User: The target is a hemerythrin-like domain-containing protein from Thioalkalivibrio.

Target sequence: MPYLAWSDELDTHIPELDAQHRVMIEHVNRLAAAASSGSSRQIREAMAALADCVRQHFAFEERVLEMIDFAGLEEHRQTHRNILAELDDYRARLETASPAEAEELVDTLGPWVVEHIRHDDVDFGPTVREWLRDAAPPNDPFRQLVGDS

Starting nanobody, numbered sequentially along the chain: QVQLQESGGGLVQPGGSLRLSCAASGFTLGYDNMSWVRQAPGEGREWVSYISAGRGRTYYADSVKGRFTIARDNVKNTLYLLMDSLKSDDTAVYYCARPKPTLFSGPYDLDFAVWGQGTQVTVSS

Predicted structure:
Amino acid sequence: MPYLAWSDELDTHIPELDAQHRVMIEHVNRLAAAASSGSSRQIREAMAALADCVRQHFAFEERVLEMIDFAGLEEHRQTHRNILAELDDYRARLETASPAEAEELVDTLGPWVVEHIRHDDVDFGPTVREWLRDAAPPNDPFRQLVGDS
Amino acid sequence: QVQLQESGGGLVQPGGSLRLSCAASGFTLGYDNMSWVRQAPGEGREWVSYISAGRGRTYYADSVKGRFTIARDNVKNTLYLLMDSLKSDDTAVYYCARPKPTLFSGPYDLDFAVWGQGTQVTVSS
């Protein structure tokens, strides 16, 4: 049973971002299941996978924003650096947590991930959607970064 | 715009029951941790109960354990507090609150939370 279910309110209507946000939620759900199992090994593995997923997603966002010359790019990069530093501290705390503490820590992940998705839609969502509307399909920034799928 | 609106308060005799509602708009209730908090006359705010995002784990202050039940209806986007065996000490304004969504927020970390307007509960004979 998933900790978080995807719903349409999470759609940015930017398909590559929506796909990556879904993958991020899948990793959050795997960490929640690992915490419920009580297995320290499963928790460490799931947390490592989530951290890698977040880093890759942030790097992708920054490449897109750089490609479209987004005015808020450097502020967005700084926000990502702060989030990654927070995530490192969270990971360290989770590694030494009791089962009860691990469950409480996992309870913060859902709201935190969803707030990131909501922030993206407010911050750069309109600009990226406008750029995609104006670009021919072979020239859109997601196709250049991820190739034609 | 994120908004919370409580209702269902009123005057009740000791031993009575009430159901409080908190209608949420501007966000999906199931993606956020939610709390009930109360403030009695002349006192500070006291955390009462909490339900976690997603799977809905529930927590209660010792003063209300076994008497109060927090619940969430994701279809109606509404949070509830079912209060049984009410005592005069339960007299307060009751608020629902949405904590700031940080990695380190606990159930009683309500600095910068979004709050409703409150609903008055009065327990008196």

All structures, and all effects of a change on binding, are computed rather than measured.

The first step is D32Y in CDR1, where Asp32 forms a salt bridge with target Arg118. Would dropping it from the panel mean missing a better binder?

Advisor: Yes, keep it; it is predicted to bind better. Tyr32 lies against target Val114 and Glu115 and hydrogen-bonds to the latter, while target Arg118 finds the backbone of binder Gly26. Covering this helix with a ring probably outweighs the lost salt bridge. D32Y joins the parent sequence.

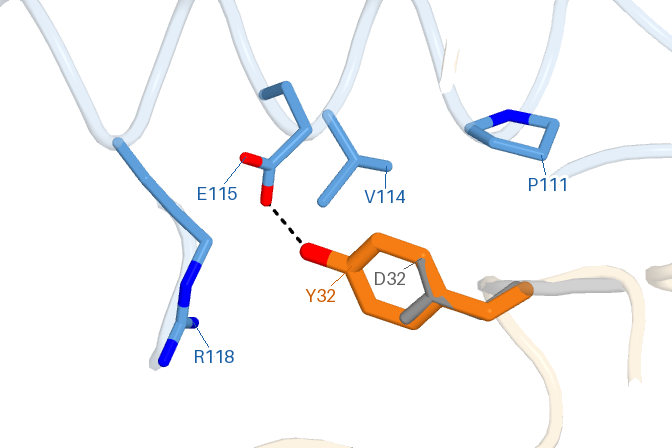
D32Y, with the old side chain gray, the new one orange, and target Pro111, Val114, Glu115 and Arg118 blue. These views use one predicted model apiece and draw its polar contacts as dashes; only those that persist from model to model count as bonds in the text.

User: Next come Y32L and, in CDR3, T102I, L103I and S105T. Tyr32 contacts target Val114 and Glu115, Leu103 nestles among target Glu86, Leu87, Tyr90 and Trp112, and Thr102 and Ser105 graze target Thr108. Does this variant at least match the parent sequence?

Advisor: No, it is predicted to fall far short. No reliable pose emerges, so contacts cannot show which substitution is responsible.

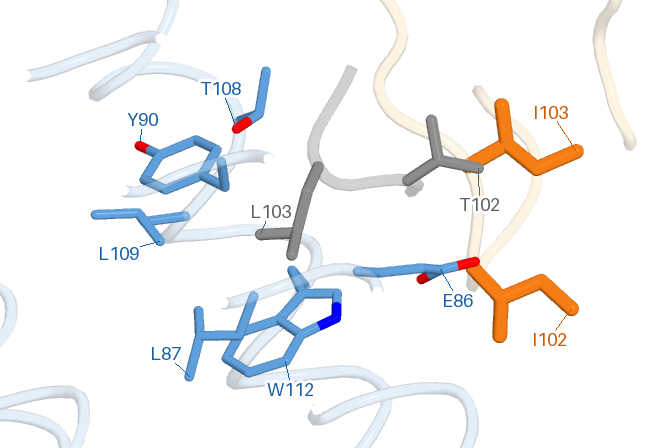
L103I and T102I, overlaid on the parent's pose, near target Leu87, Tyr90, Thr108 and Trp112.

User: Consider Y31G with S52T. Tyr31 in CDR1 contacts target Leu4, Glu9, Leu10 and Val114 and hydrogen-bonds to Ala5 and Ser7. Ser52 in CDR2 rests on target Asp107. Stronger or weaker?

Advisor: Much weaker in the prediction, with no dependable pose. Losing the well-connected tyrosine is a plausible cause, though S52T may contribute.

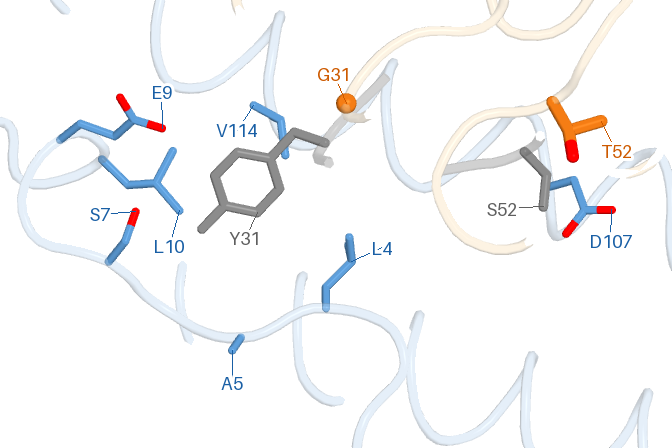
Y31G and S52T, with target Leu4, Ser7, Glu9, Leu10, Asp107 and Val114.

User: In CDR3, P101A comes with G106R. Pro101 sits against target Pro111 and Glu115, while Gly106 has no stable partner. Would skipping this pair cost me a better binder?

Advisor: Yes, predicted binding improves, and both enter the parent sequence. Ala101 keeps the proline's contacts, and Arg106 brushes target Glu104. A less constrained loop or attraction to that acidic patch might help, but the two effects cannot be separated.

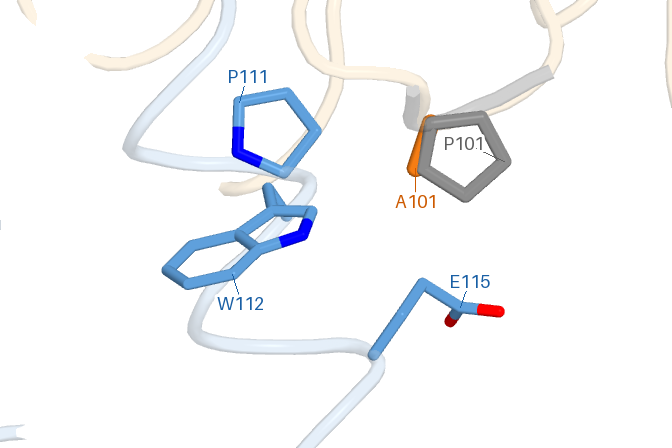
P101A beside target Pro111, Trp112 and Glu115.

User: Y32D with T102P replaces the ring on target Val114 and Glu115 and the threonine grazing target Thr108. I need binding at least as good as the parent's. Does it clear that bar?

Advisor: No, computed binding falls far below it. Asp32 regains its salt bridge to target Arg118, Pro102 makes only glancing contacts, and binder Ala101 loses target Glu115. Undoing the first step probably hurts, and proline may also distort CDR3.

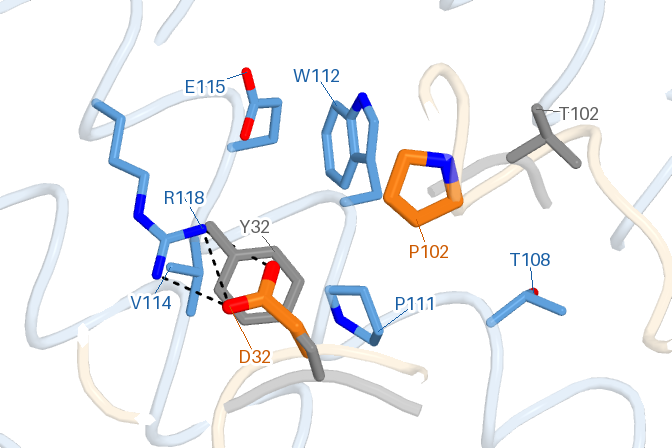
Y32D and T102P, with target Thr108, Trp112, Val114, Glu115 and Arg118.

User: Now Y32D and T102P come with S52N and G54L. In CDR2, Ser52 meets target Asp107 and Gly54 skims target Tyr3. Which word fits, stronger or weaker?

Advisor: Weaker, by a large predicted margin. Leu54 reaches target Leu4, Val28 and Ala32, and Asn52 bonds to the backbone of target Asp107. However, binder Asn33 and Arg55 lose their bonds to the target backbone, and Asp32 sits near the like-charged target Glu115. The added contacts apparently cannot compensate.

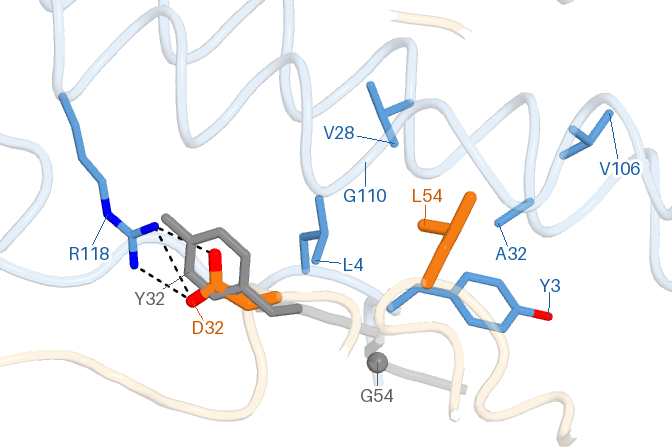
G54L and Y32D, with target Tyr3, Leu4, Val28, Ala32 and Arg118.

User: R57K alters a CDR2 arginine that leans on target Glu103 and pairs with Asp107. If I drop it, do I miss a better binder?

Advisor: No, drop it; predicted binding declines. Lys57 forms salt bridges with both acids but loses the packing against target Glu103. Arginine's broad, flat end may matter beyond its charge.

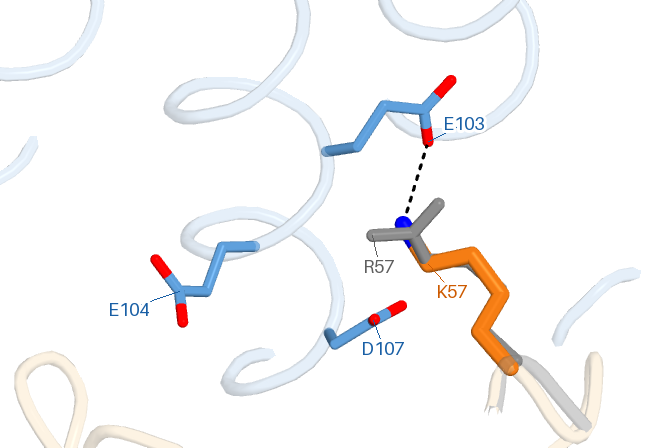
R57K near target Glu103, Glu104 and Asp107.

User: L110M changes a CDR3 leucine with no lasting target contact. Is it at least as good as the parent sequence?

Advisor: Yes, the prediction is about level. Met110 also makes no lasting contact, which probably explains this. The parent sequence stays unchanged.

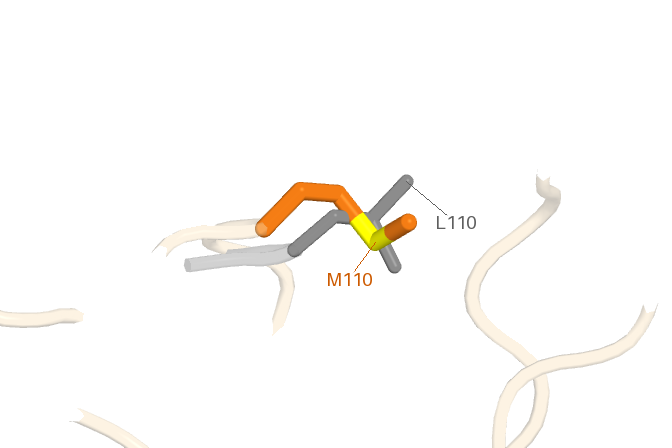
L110M, with no target residue close enough to draw.

User: A101G removes the CDR3 methyl group touching target Pro111 and Glu115. Is binding stronger or weaker?

Advisor: Weaker, as modelled. Gly101 loses both contacts and only skims target Trp112. Proline and alanine both fill this spot, whereas glycine probably leaves a gap and loosens the loop.

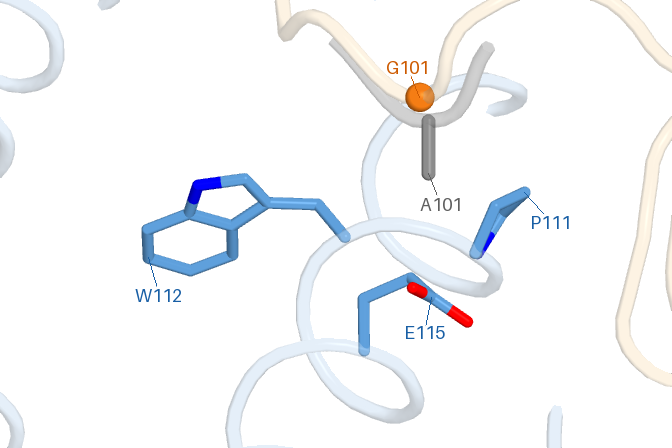
A101G beside target Pro111, Trp112 and Glu115.

User: Take Y32D, N33H, S52N and F104H together. Tyr32 covers target Val114 and Glu115, Asn33 and Ser52 engage target Asp107, and Phe104 in CDR3 lies on target Asp89, Tyr90 and Arg93. Would omitting this variant forfeit an improvement?

Advisor: No, predicted binding drops sharply. Asp32 pairs with target Arg118, His33 and Asn52 hydrogen-bond to target Asp107, and His104 shifts to target Glu86. Losing Tyr32 is again a suspect, though not isolated here.

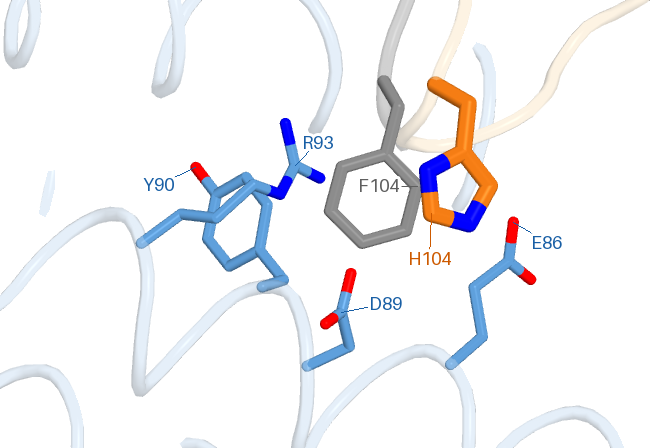
F104H within the combined variant, with target Glu86, Asp89, Tyr90 and Arg93.

User: What about F104H alone, replacing the ring on target Asp89, Tyr90 and Arg93? Does it meet the parent's standard?

Advisor: Yes, it roughly matches in predicted binding, but is not carried forward. His104 contacts target Glu86 and hydrogen-bonds to Arg93. The backbone of binder Leu103 trades its bond to target Thr108 for bonds to those two residues, which may offset the lost packing.

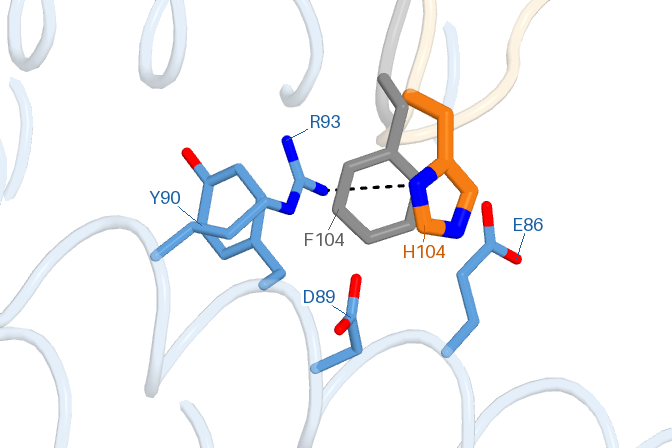
F104H alone, with target Glu86, Asp89, Tyr90 and Arg93.

User: F104N puts a small amide in place of that same ring. Stronger or weaker?

Advisor: Neither; computed binding is about equal, and the parent sequence stands. Asn104 only grazes target Glu86 and Arg93, while the backbone of binder Leu103 again bonds to both. The aromatic ring seems dispensable.

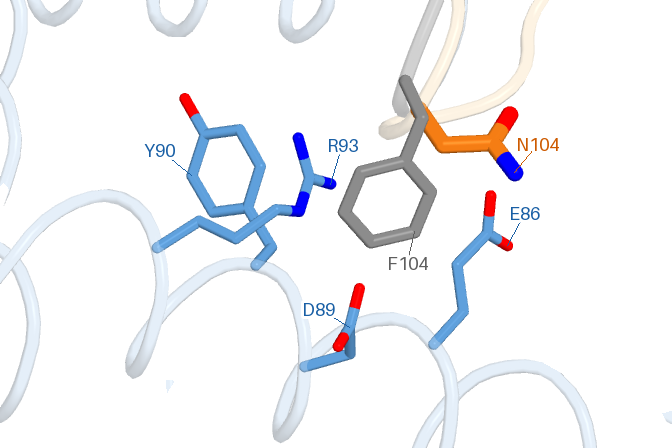
F104N near target Glu86, Asp89, Tyr90 and Arg93.

User: This step combines P99K, F104R, Y108G and L110M in CDR3. Of the old residues, only Phe104 steadily touches the target, at Asp89, Tyr90 and Arg93. Would discarding it mean missing a better binder?

Advisor: Yes, it is predicted to bind better, and all four join the parent sequence. Arg104 forms a salt bridge with target Asp89 and lies against Arg93 despite their like charges. Binder Leu103 gains packing with target Thr108 and Leu109. The salt bridge may help, but the other substitutions, still without steady contacts, could be reshaping the loop.

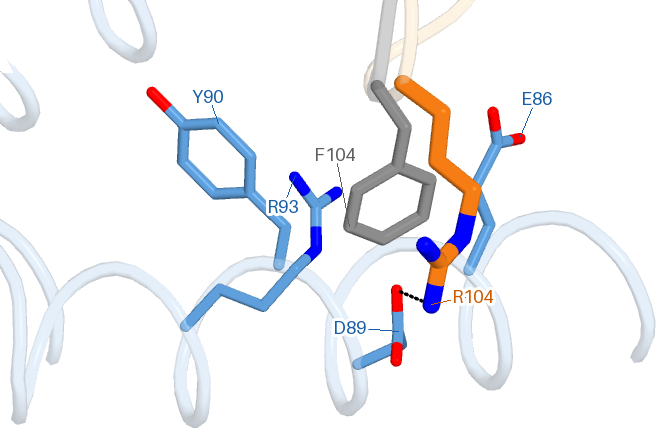
F104R with target Glu86, Asp89, Tyr90 and Arg93.

User: S52N alone enlarges the CDR2 serine resting on target Asp107. Does it hold up against the new parent sequence?

Advisor: No, its predicted binding falls short. Asn52 adds a hydrogen bond to target Asp107, but binder Arg55 loses its bond to the backbone of target Glu103. The larger side chain may displace neighboring arginines, although they gain other contacts.

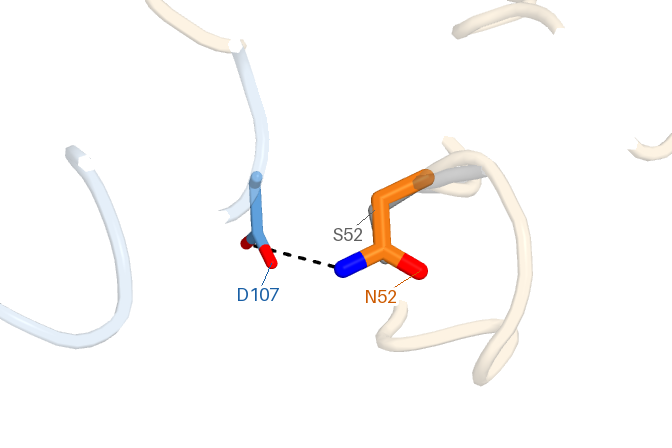
S52N beside target Asp107.

User: R104H replaces the arginine that pairs with target Asp89 and lies against Arg93. Stronger or weaker?

Advisor: Neither; the prediction is about the same, so Arg104 stays. His104 only brushes target Glu86 and Arg93, suggesting that the salt bridge alone does not explain the earlier gain.

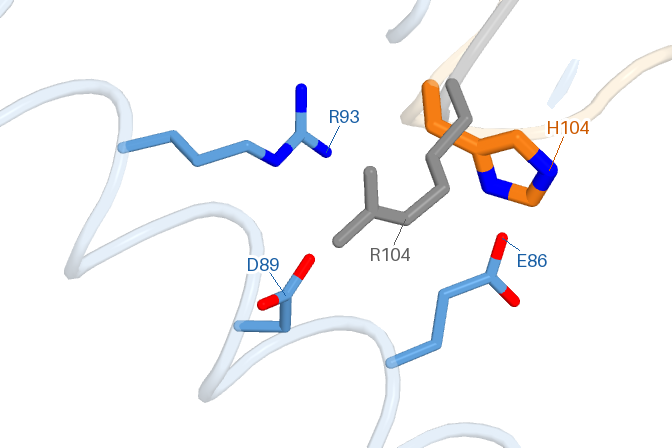
R104H near target Glu86, Asp89 and Arg93.

User: Which design is best overall, and what does this target want?

Advisor: The best carries D32Y, P99K, P101A, F104R, G106R, Y108G and L110M. It is predicted to bind far better than the start, with a confidently modelled interface.

Final sequence: QVQLQESGGGLVQPGGSLRLSCAASGFTLGYYNMSWVRQAPGEGREWVSYISAGRGRTYYADSVKGRFTIARDNVKNTLYLLMDSLKSDDTAVYYCARKKATLRSRPGDMDFAVWGQGTQVTVSS

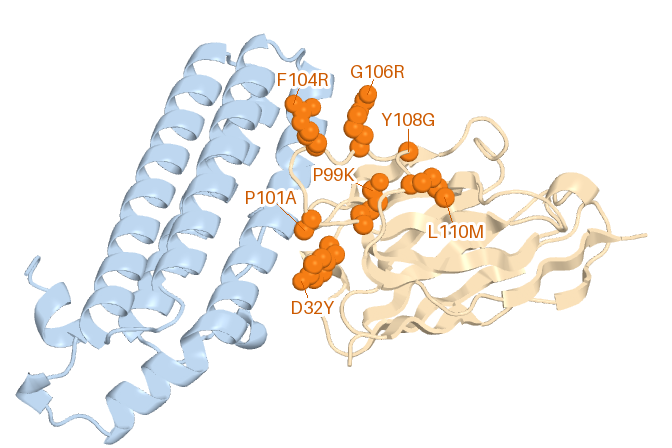
The whole final complex, with the target pale blue, the binder pale orange and the changed side chains as orange spheres.

The predictions favor tyrosines at binder positions 31 and 32, combining packing with hydrogen bonds on the target's N-terminal stretch and around its Val114 and Glu115. In CDR2, they favor a small Ser52, with Arg55 and Arg57 facing the acidic target Glu103 and Asp107. In CDR3, they favor a compact nonpolar residue at 101 against target Pro111, and retain Leu103 among target Leu87, Tyr90 and Trp112. Tyr31, Arg55 and Leu103 are never changed alone, so their roles are inferred mainly from contacts.

Binder position 104 tolerates varied side chains, and 110 accepts leucine or methionine. The predictions argue against Asp32, Asn52, Lys57 and Gly101 in the binder, and suggest caution with Pro102, which appears only alongside other substitutions.